A nanobody against a CutA homolog

Our starting design is a nanobody that sits against its target, the protein CutA homolog from Ecdysozoa, using two loops, CDR2 and CDR3.

The target sequence: MDRETTCLFSTGTHSVSYVTTPSDEVATKLAEGLLSQNLAACVNIIPGVKSVYKWEGKVNTDTEHMMIIKSRTSRLEDMTKWIRENHPYEVCEVISMPITQGNPPYLQWISDNVPPK

The starting nanobody: DVQLVESGGGLVQPGGSLRLSCAASGFTSDRYDLGWFRQAPGKEREFIGAISLKLDVAFYAVSEWGRFTISRDNSKNTLYLQMNSLRPEDTAVYYCAAFRFLTRGGGPSEQYWGQGTLVTVSS

Predicted starting complex, target first:
């Protein structure tokens, strides 16, 4: 029984995004830039990500860092553009999905830190 | 035009250190990475690491960041490669390059190369 699970926001008002980077230093600089541009509220940086992928017909393996970015869905186009323009890779990994449910005060905090367009 | 000129190569004994320099000029934007590659005799050219000009931070191929450090001077016109604890297998022509990686494992989508500087590690 959950009397307090009602979200004050429409489903998908906020989003989580995933970005990989080649190093902690790159991830940190991108995170600081996103915050300074009011394009993200919070970025978690996870080291030790093993990336396995095909490139030019061969399977490659790299160690990378994962950025988990919390932001407002209506700002994702601007956020993605900014990341693309600053990331060391031209075709960088930036994917996003909507948050369907969350702690209401935390969701409000995301909104407070990431204004709508 | 982008111009890249390496210097500082030479003969060094195993266990020694060497600092390579790259004078870089002619950039029309900060969208390039500025970095180092090497090519040993009979081998393909391999990536060592780079500095993102946009972010002003370095990143390295996983296998190389123990003994090698990439840096720039305060004017941002000179890239350095500090190589420590050199071994005979580090013998190669070292190239400075300005480029943009297309993706994490791909080659650069746009690239300019210096002429290379030879490093020989032998006793």
């Amino acid at each position: 029984m959950d009397r307090e699970t009602t979200c004050l926001f429409s489903t998908g008002t906020h989003s989580v995004s995933y970005v990989t980077t080649p190093s902690d230093e790159v991830a940190t600089k991108l995170a600081e830039g996103l915050l300074s541009q009011n394009l993200a509220a919070c970025v978690n940086i996870i080291p030790g990500v093993k990336s396995v992928y095909k490139w030019e017909g061969k399977v490659n393996t790299d160690t990378e860092h994962m950025m988990i970015i919390k932001s407002r869905t209506s700002r994702l186009e601007d956020m993605t553009k900014w990341i693309r323009e600053n990331h060391p890779y031209e075709v960088c990994e930036v994917i996003s999905m909507p948050i369907t449910q969350g702690n209401p005060p935390y969701l409000q905090w995301i909104s407070d830190n990431v204004p709508p367009k | 035009d982008v111009q890249l000129v390496e210097s500082g190569g030479g003969l060094v004994q195993p266990g020694g250190s060497l600092r390579l320099s790259c004078a870089a000029s002619g950039f029309t934007s900060d969208r390039y990475d500025l970095g180092w590659f090497r090519q040993a005799p009979g081998k393909e050219r391999e990536f060592i690491g780079a500095i993102s000009l946009k972010l002003d931070v370095a990143f390295y191929a996983v296998s190389e960041w123990g003994r090698f450090t990439i840096s720039r001077d305060n004017s941002k016109n000179t890239l350095y490669l500090q190589m420590n604890s050199l071994r005979p297998e580090d013998t190669a022509v070292y190239y400075c390059a300005a480029f943009r990686f297309l993706t994490r494992g791909g080659g650069p989508s746009e690239q300019y190369w210096g002429q290379g500087t030879l490093v020989t590690v032998s006793s």

Nothing here is measured in a lab: every structure and every outcome is a computer prediction. Numbering runs sequentially along each chain and follows no antibody scheme.

CDR2 lies mainly against target helices, with the binder's Lys54, Leu55, Val57 and Phe59 making contact. In CDR3, Phe101 and Thr103 meet the target's Tyr89 and Trp55, respectively. The binder's Arg104 lies against target Tyr53 and Tyr89, hydrogen bonds to Thr20, and forms salt bridges with Glu64 and Glu93. Every mutation is in the binder, and each variant is built on the running best.

We begin with leucine 55 to phenylalanine and threonine 103 to tyrosine. The leucine nestles among target Val26, Lys29 and Leu30, and the threonine rests on target Trp55. Relative to the start, predicted affinity decreases. No reliable binding arrangement emerges. Either ring may be too bulky, but we cannot separate their effects.

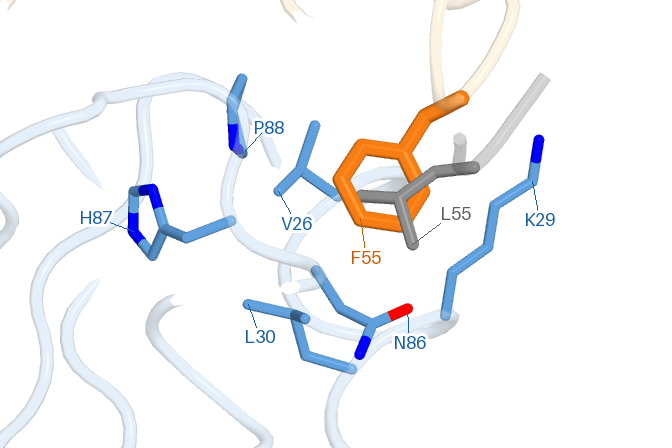
Leucine 55 to phenylalanine, with the old side chain gray, the new one orange, and target residues including Val26, Lys29 and Leu30 blue. Here and below, any dashes link polar atoms that lie close in one sampled model; the description keeps to bonds found in a majority of the models.

Next come lysine 54 to threonine and valine 57 to histidine. The lysine touches target Asn86, and the valine lies against target Glu25, Val26 and Lys29. This variant is predicted to perform worse than the running best. Its placement is uncertain, so contacts offer no explanation, and we keep the starting design.

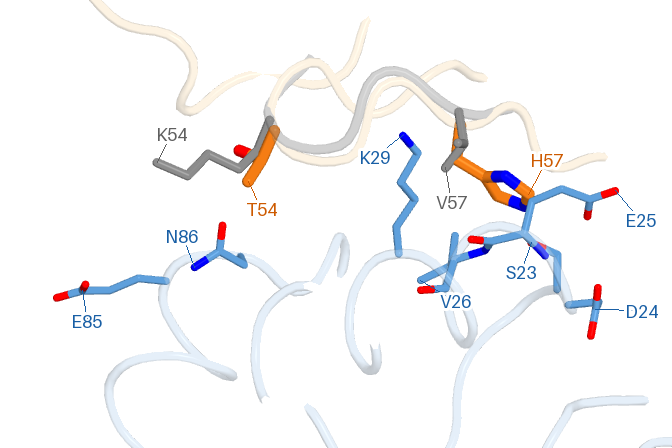
Valine 57 to histidine and lysine 54 to threonine, overlaid on the earlier pose near target Glu25, Val26, Lys29 and Asn86.

Now take threonine 103 to arginine, at the position resting on target Trp55. Versus the running best, this binds better in the prediction, and we carry it forward. The arginine touches the same tryptophan. Its long side chain and flat, positively charged tip plausibly suit an aromatic face better than a short threonine does.

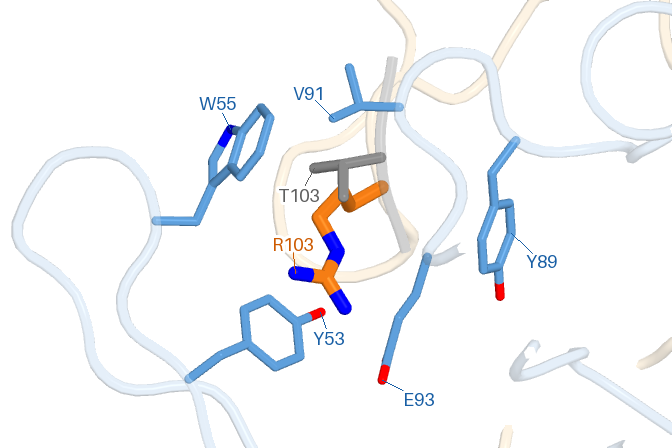
Threonine 103 to arginine, with target Tyr53, Trp55, Tyr89 and Glu93.

The next variant combines aspartate 33 to valine, phenylalanine 101 to tryptophan, arginine 103 to valine and arginine 104 to histidine. On the target, the aspartate grazes Pro88, the first arginine touches Trp55, and the other two residues meet Tyr89. After these mutations, the binder is expected to bind about as before, so none is kept.

The valines retain those contacts, as does Trp101, which adds a backbone hydrogen bond with target Glu90. His104 sits against target Thr20 and hydrogen bonds with Tyr53, Glu64 and Glu93, while the binder's Phe59 trades target Pro88 for Ser23. Gains and losses may cancel.

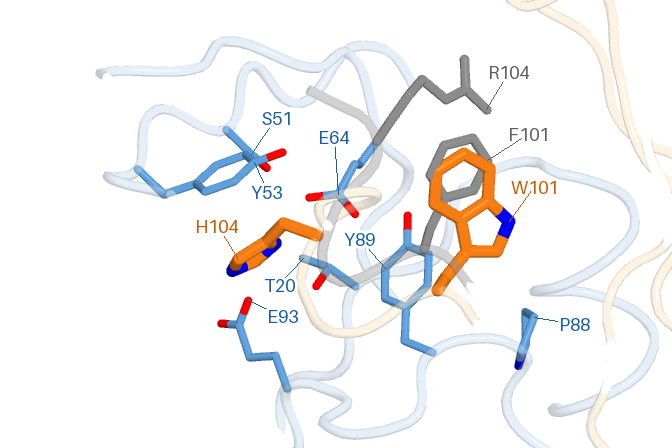
Arginine 104 to histidine and phenylalanine 101 to tryptophan near target Tyr53, Glu64, Tyr89 and Glu93, with the old binder overlaid on the new pose.

Consider arginine 104 to isoleucine. In the running best, this arginine lies against target Tyr89. Computed affinity decreases. The isoleucine only brushes target Tyr53 and Asp62, and the binder's Phe101 also loses Tyr89. A short, branched hydrocarbon seems poorly suited to this aromatic and acidic patch.

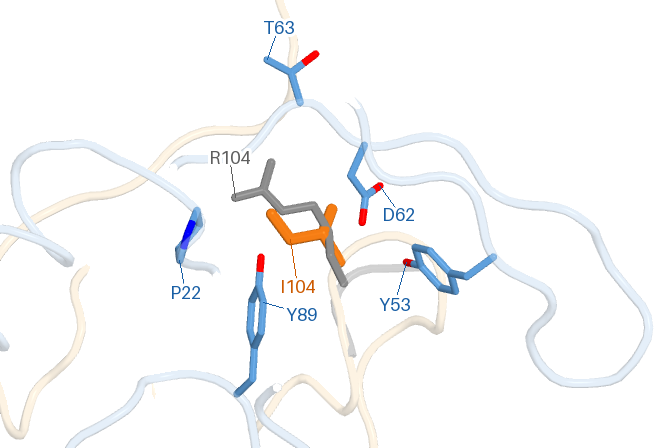
Arginine 104 to isoleucine, with target Tyr53, Asp62 and Tyr89.

Here we pair aspartate 33 to valine with lysine 54 to alanine. The aspartate skims target Pro88, and the lysine rests on target Asn86. The pair is modelled to perform worse than the running best. Val33 sits more firmly on the proline, but Ala54 scarcely reaches the asparagine, and the binder's Arg104 leaves target Tyr89. Those losses may outweigh the gain.

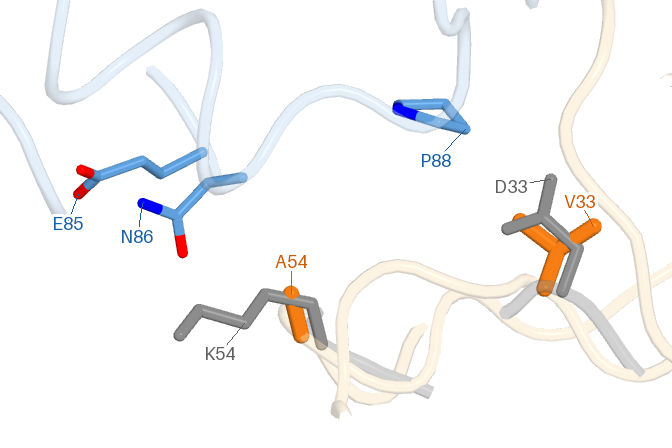
Lysine 54 to alanine and aspartate 33 to valine, with target Glu85, Asn86 and Pro88.

Then come arginine 31 to asparagine, aspartate 33 to leucine, arginine 103 to tyrosine and glycine 106 to aspartate. Arg31 and Gly106 have no consistent partner, Asp33 grazes target Pro88, and Arg103 lies on target Trp55. Versus the running best, this is predicted to bind far worse. It finds no dependable placement. Giving up Arg103 could contribute, but no mutation is isolated.

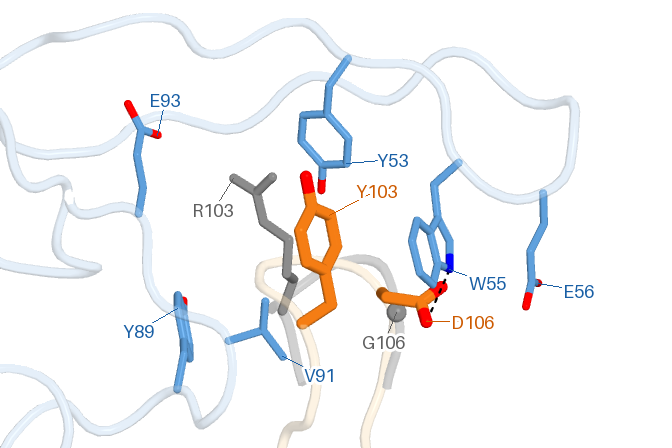
Arginine 103 to tyrosine and glycine 106 to aspartate, with target Tyr53, Trp55 and Glu56.

Leucine 102 to aspartate changes a residue in light contact with target Tyr89 and Glu90. After this mutation, the binder is expected to bind much more loosely. The prediction cannot place it with confidence. A likely reason is that a negative charge now replaces a hydrophobic group beside the target's acidic Glu90.

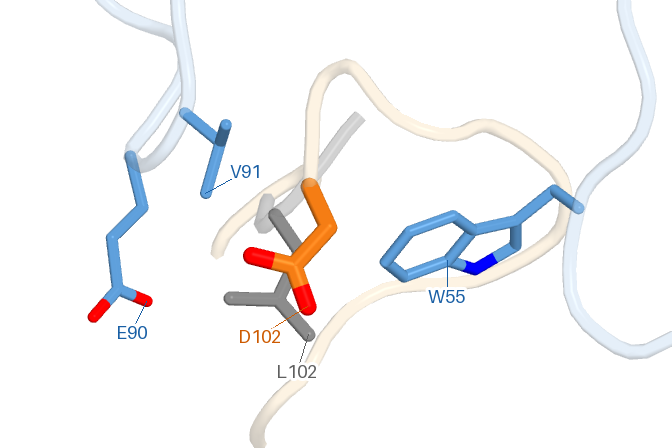
Leucine 102 to aspartate, with target Trp55, Glu90 and Val91.

Now we have valine 57 to alanine with glycine 106 to serine. The valine touches target Glu25, Val26 and Lys29, while the glycine has no lasting contact. Predicted affinity increases over the running best, and both mutations join Arg103.

The alanine keeps the valine's partners, and the serine reaches target Trp55. The backbones of binder Leu55 and Asp56 gain hydrogen bonds to target Lys29, and Leu55 also meets target Asn86. Perhaps the smaller residue lets CDR2 settle closer while serine supports CDR3, though this variant cannot divide the credit.

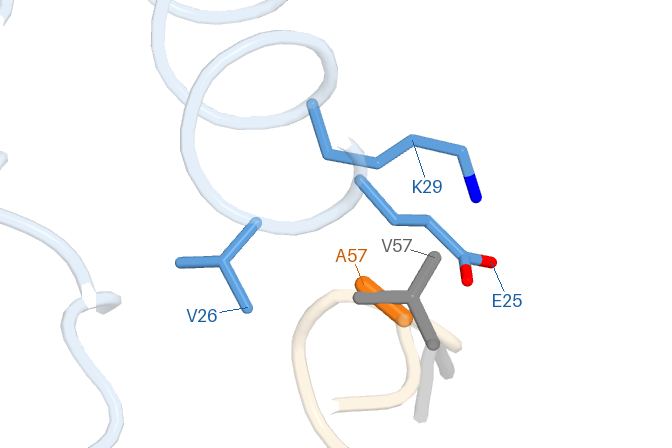
Valine 57 to alanine, with target Glu25, Val26 and Lys29.

The next set is arginine 31 to lysine, alanine 58 to threonine, leucine 102 to tyrosine and glycine 105 to lysine. At this stage Arg31 brushes target Arg84 and Glu85, and Gly105 brushes target Tyr53 and Trp55. The Ala58 backbone hydrogen bonds to target Ser23 and Glu25, and Leu102 meets target Glu90 and Val91 through packing and backbone bonds. This variant is computed to perform better than the running best, and replaces it.

Thr58 keeps the backbone bonds and adds a hydrogen bond to target Glu25. Tyr102 keeps the leucine's contacts and extends to target Trp55. Lys31 has no regular partner, Lys105 just reaches target Asp62, and Arg104 loses a contact with target Glu64. The threonine and tyrosine look the likeliest contributors, although neither is tested alone.

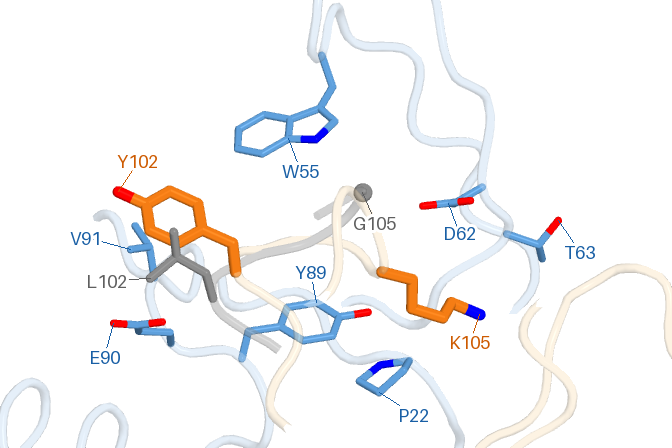
Leucine 102 to tyrosine and glycine 105 to lysine, with target Trp55, Asp62, Glu90 and Val91.

We move to aspartate 33 to phenylalanine, tyrosine 102 to isoleucine, lysine 105 to alanine and serine 106 to arginine. The aspartate and lysine skim target Pro88 and Asp62, respectively. The tyrosine and serine share target Trp55, and the tyrosine also holds Glu90 and Val91. Modelled affinity falls steeply from the running best.

Phe33 rests on target Pro88 and Ala105 on target Trp55, but Arg106 finds no stable partner. Ile102 shifts to target Tyr89, pairing its backbone with Pro88 and Glu90. The binder's Arg100 loses its hydrogen bonds to the target backbone at His87, Pro88 and Tyr89, suggesting that CDR3 has slipped.

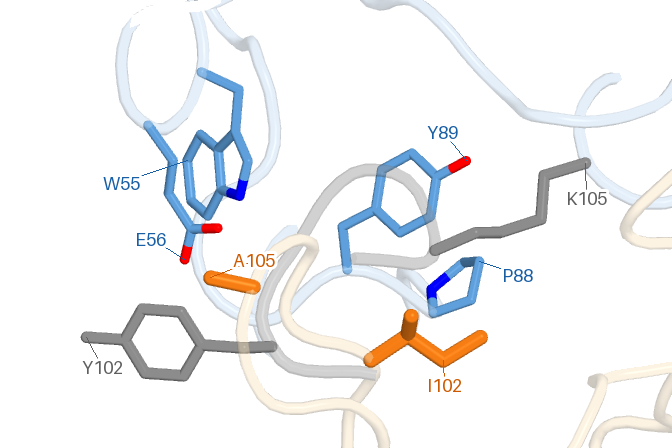
Tyrosine 102 to isoleucine and lysine 105 to alanine near target Trp55, Pro88 and Tyr89, with the old binder overlaid on the new pose.

Take leucine 55 to histidine. The leucine sits among target Val26, Lys29, Leu30 and Asn86. Versus the running best, this binds far worse in the prediction, with no trustworthy pose. A polar ring probably fits badly against valine, leucine and the hydrocarbon stem of lysine.

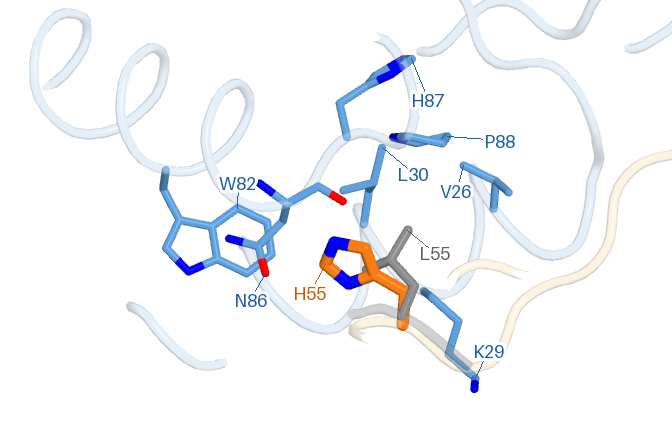
Leucine 55 to histidine, overlaid on the earlier pose near target Val26, Lys29, Leu30 and Asn86.

Next are phenylalanine 101 to isoleucine and arginine 103 to serine. The phenylalanine lies against target Tyr89 and pairs its backbone with Glu90, while the arginine rests on target Trp55. The variant is predicted to perform far worse than the running best. Its position is unresolved. Both mutations shrink side chains that meet aromatic rings, so either could be responsible.

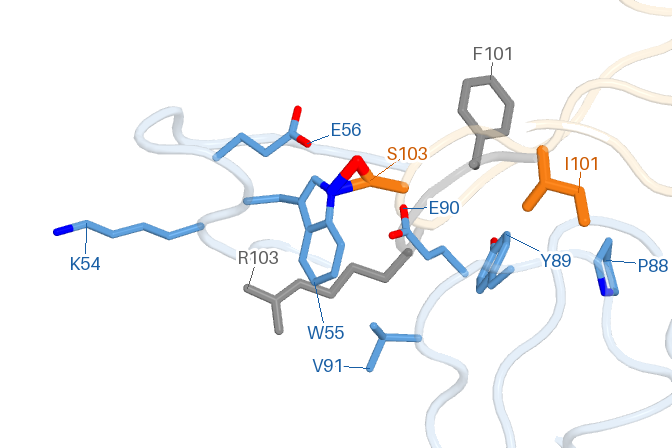
Arginine 103 to serine and phenylalanine 101 to isoleucine, with target Trp55, Tyr89 and Glu90.

Another variant brings leucine 55 to glutamine, tyrosine 102 to phenylalanine, lysine 105 to tyrosine and serine 106 to phenylalanine. The leucine occupies the patch around target Val26, the tyrosine and serine touch target Trp55, and the lysine grazes target Asp62. Afterwards, the binder is expected to bind much more loosely. No convincing arrangement appears. A polar residue at binder position 55 echoes the histidine result, but the CDR3 mutations may matter too.

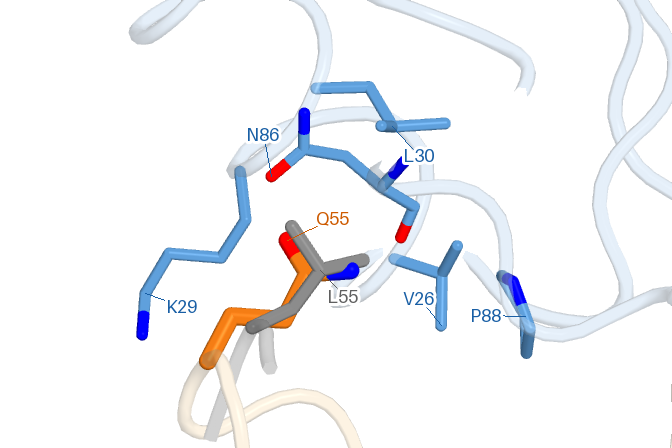
Leucine 55 to glutamine, overlaid on the earlier pose near target Val26, Lys29 and Leu30.

Arginine 104 to tyrosine replaces a side chain resting on target Tyr89. With the running best as reference, predicted affinity drops sharply. The new tyrosine lies against target Tyr53, and its backbone hydrogen bonds to target Trp55. Meanwhile, binder Tyr102 loses that tryptophan, and binder Arg100 loses its bonds to target Pro88 and Tyr89. Accommodating this ring appears to pull the loop away from other partners.

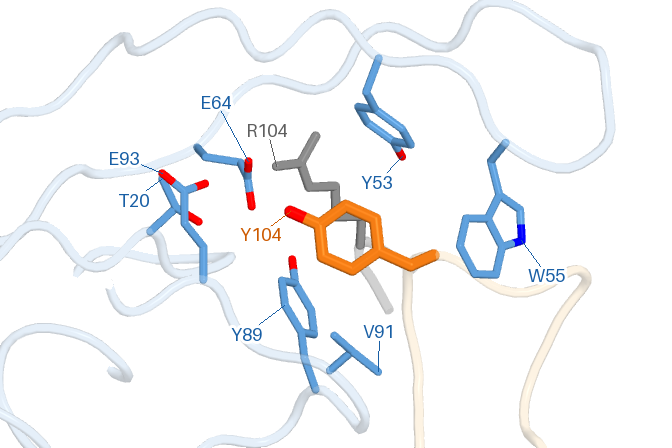
Arginine 104 to tyrosine near target Tyr53, Trp55 and Tyr89, with the old binder overlaid on the new pose.

Now consider serine 106 to glycine, which restores the original residue at a position touching target Trp55. This variant is computed to perform far worse than the running best. The glycine makes no consistent contact, binder Arg100 loses its bonds to target His87 and Pro88, and binder Leu55 leaves target Val26. Serine therefore matters in this design, perhaps because it both touches the tryptophan and limits the loop's flexibility.

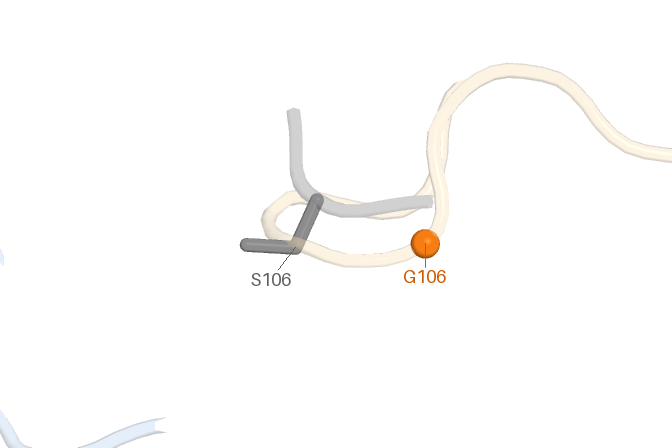
Serine 106 to glycine, with the old binder overlaid on the new pose.

The best design overall carries Lys31, Ala57, Thr58, Tyr102, Arg103, Lys105 and Ser106. It is predicted to bind far better than the start, with a confidently modelled interface.

Its sequence: DVQLVESGGGLVQPGGSLRLSCAASGFTSDKYDLGWFRQAPGKEREFIGAISLKLDATFYAVSEWGRFTISRDNSKNTLYLQMNSLRPEDTAVYYCAAFRFYRRKSGPSEQYWGQGTLVTVSS

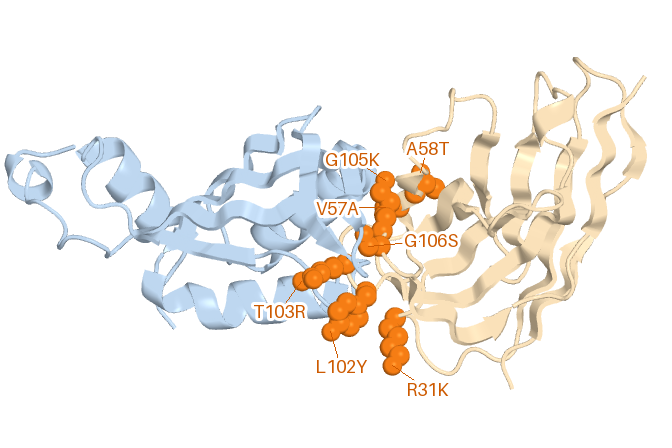
The final complex, with the target pale blue, the binder pale orange, and side chains that differ from the start as orange spheres.

So what does this target want from a binder? In CDR2, the predictions favor leucine at 55, against target Val26, Lys29 and Leu30. They also favor a small residue at 57 and a hydroxyl at 58 for target Glu25, though both arrive alongside other mutations. The binder's Lys54 and Phe59 complete that surface.

In CDR3, the predictions favor keeping Arg100 bonded to the target backbone from His87 to Tyr89, with an aromatic residue at 101 against Tyr89. They favor surrounding target Trp55 with Tyr102, Arg103 and Ser106, the latter two supported by single mutations. Arginine suits binder position 104, where histidine is tolerated in one combination.

The predictions argue against a polar residue at binder position 55, a negative charge at 102, isoleucine or tyrosine at 104, and glycine at 106. Above all, they favor new contacts that leave the rest of each loop seated.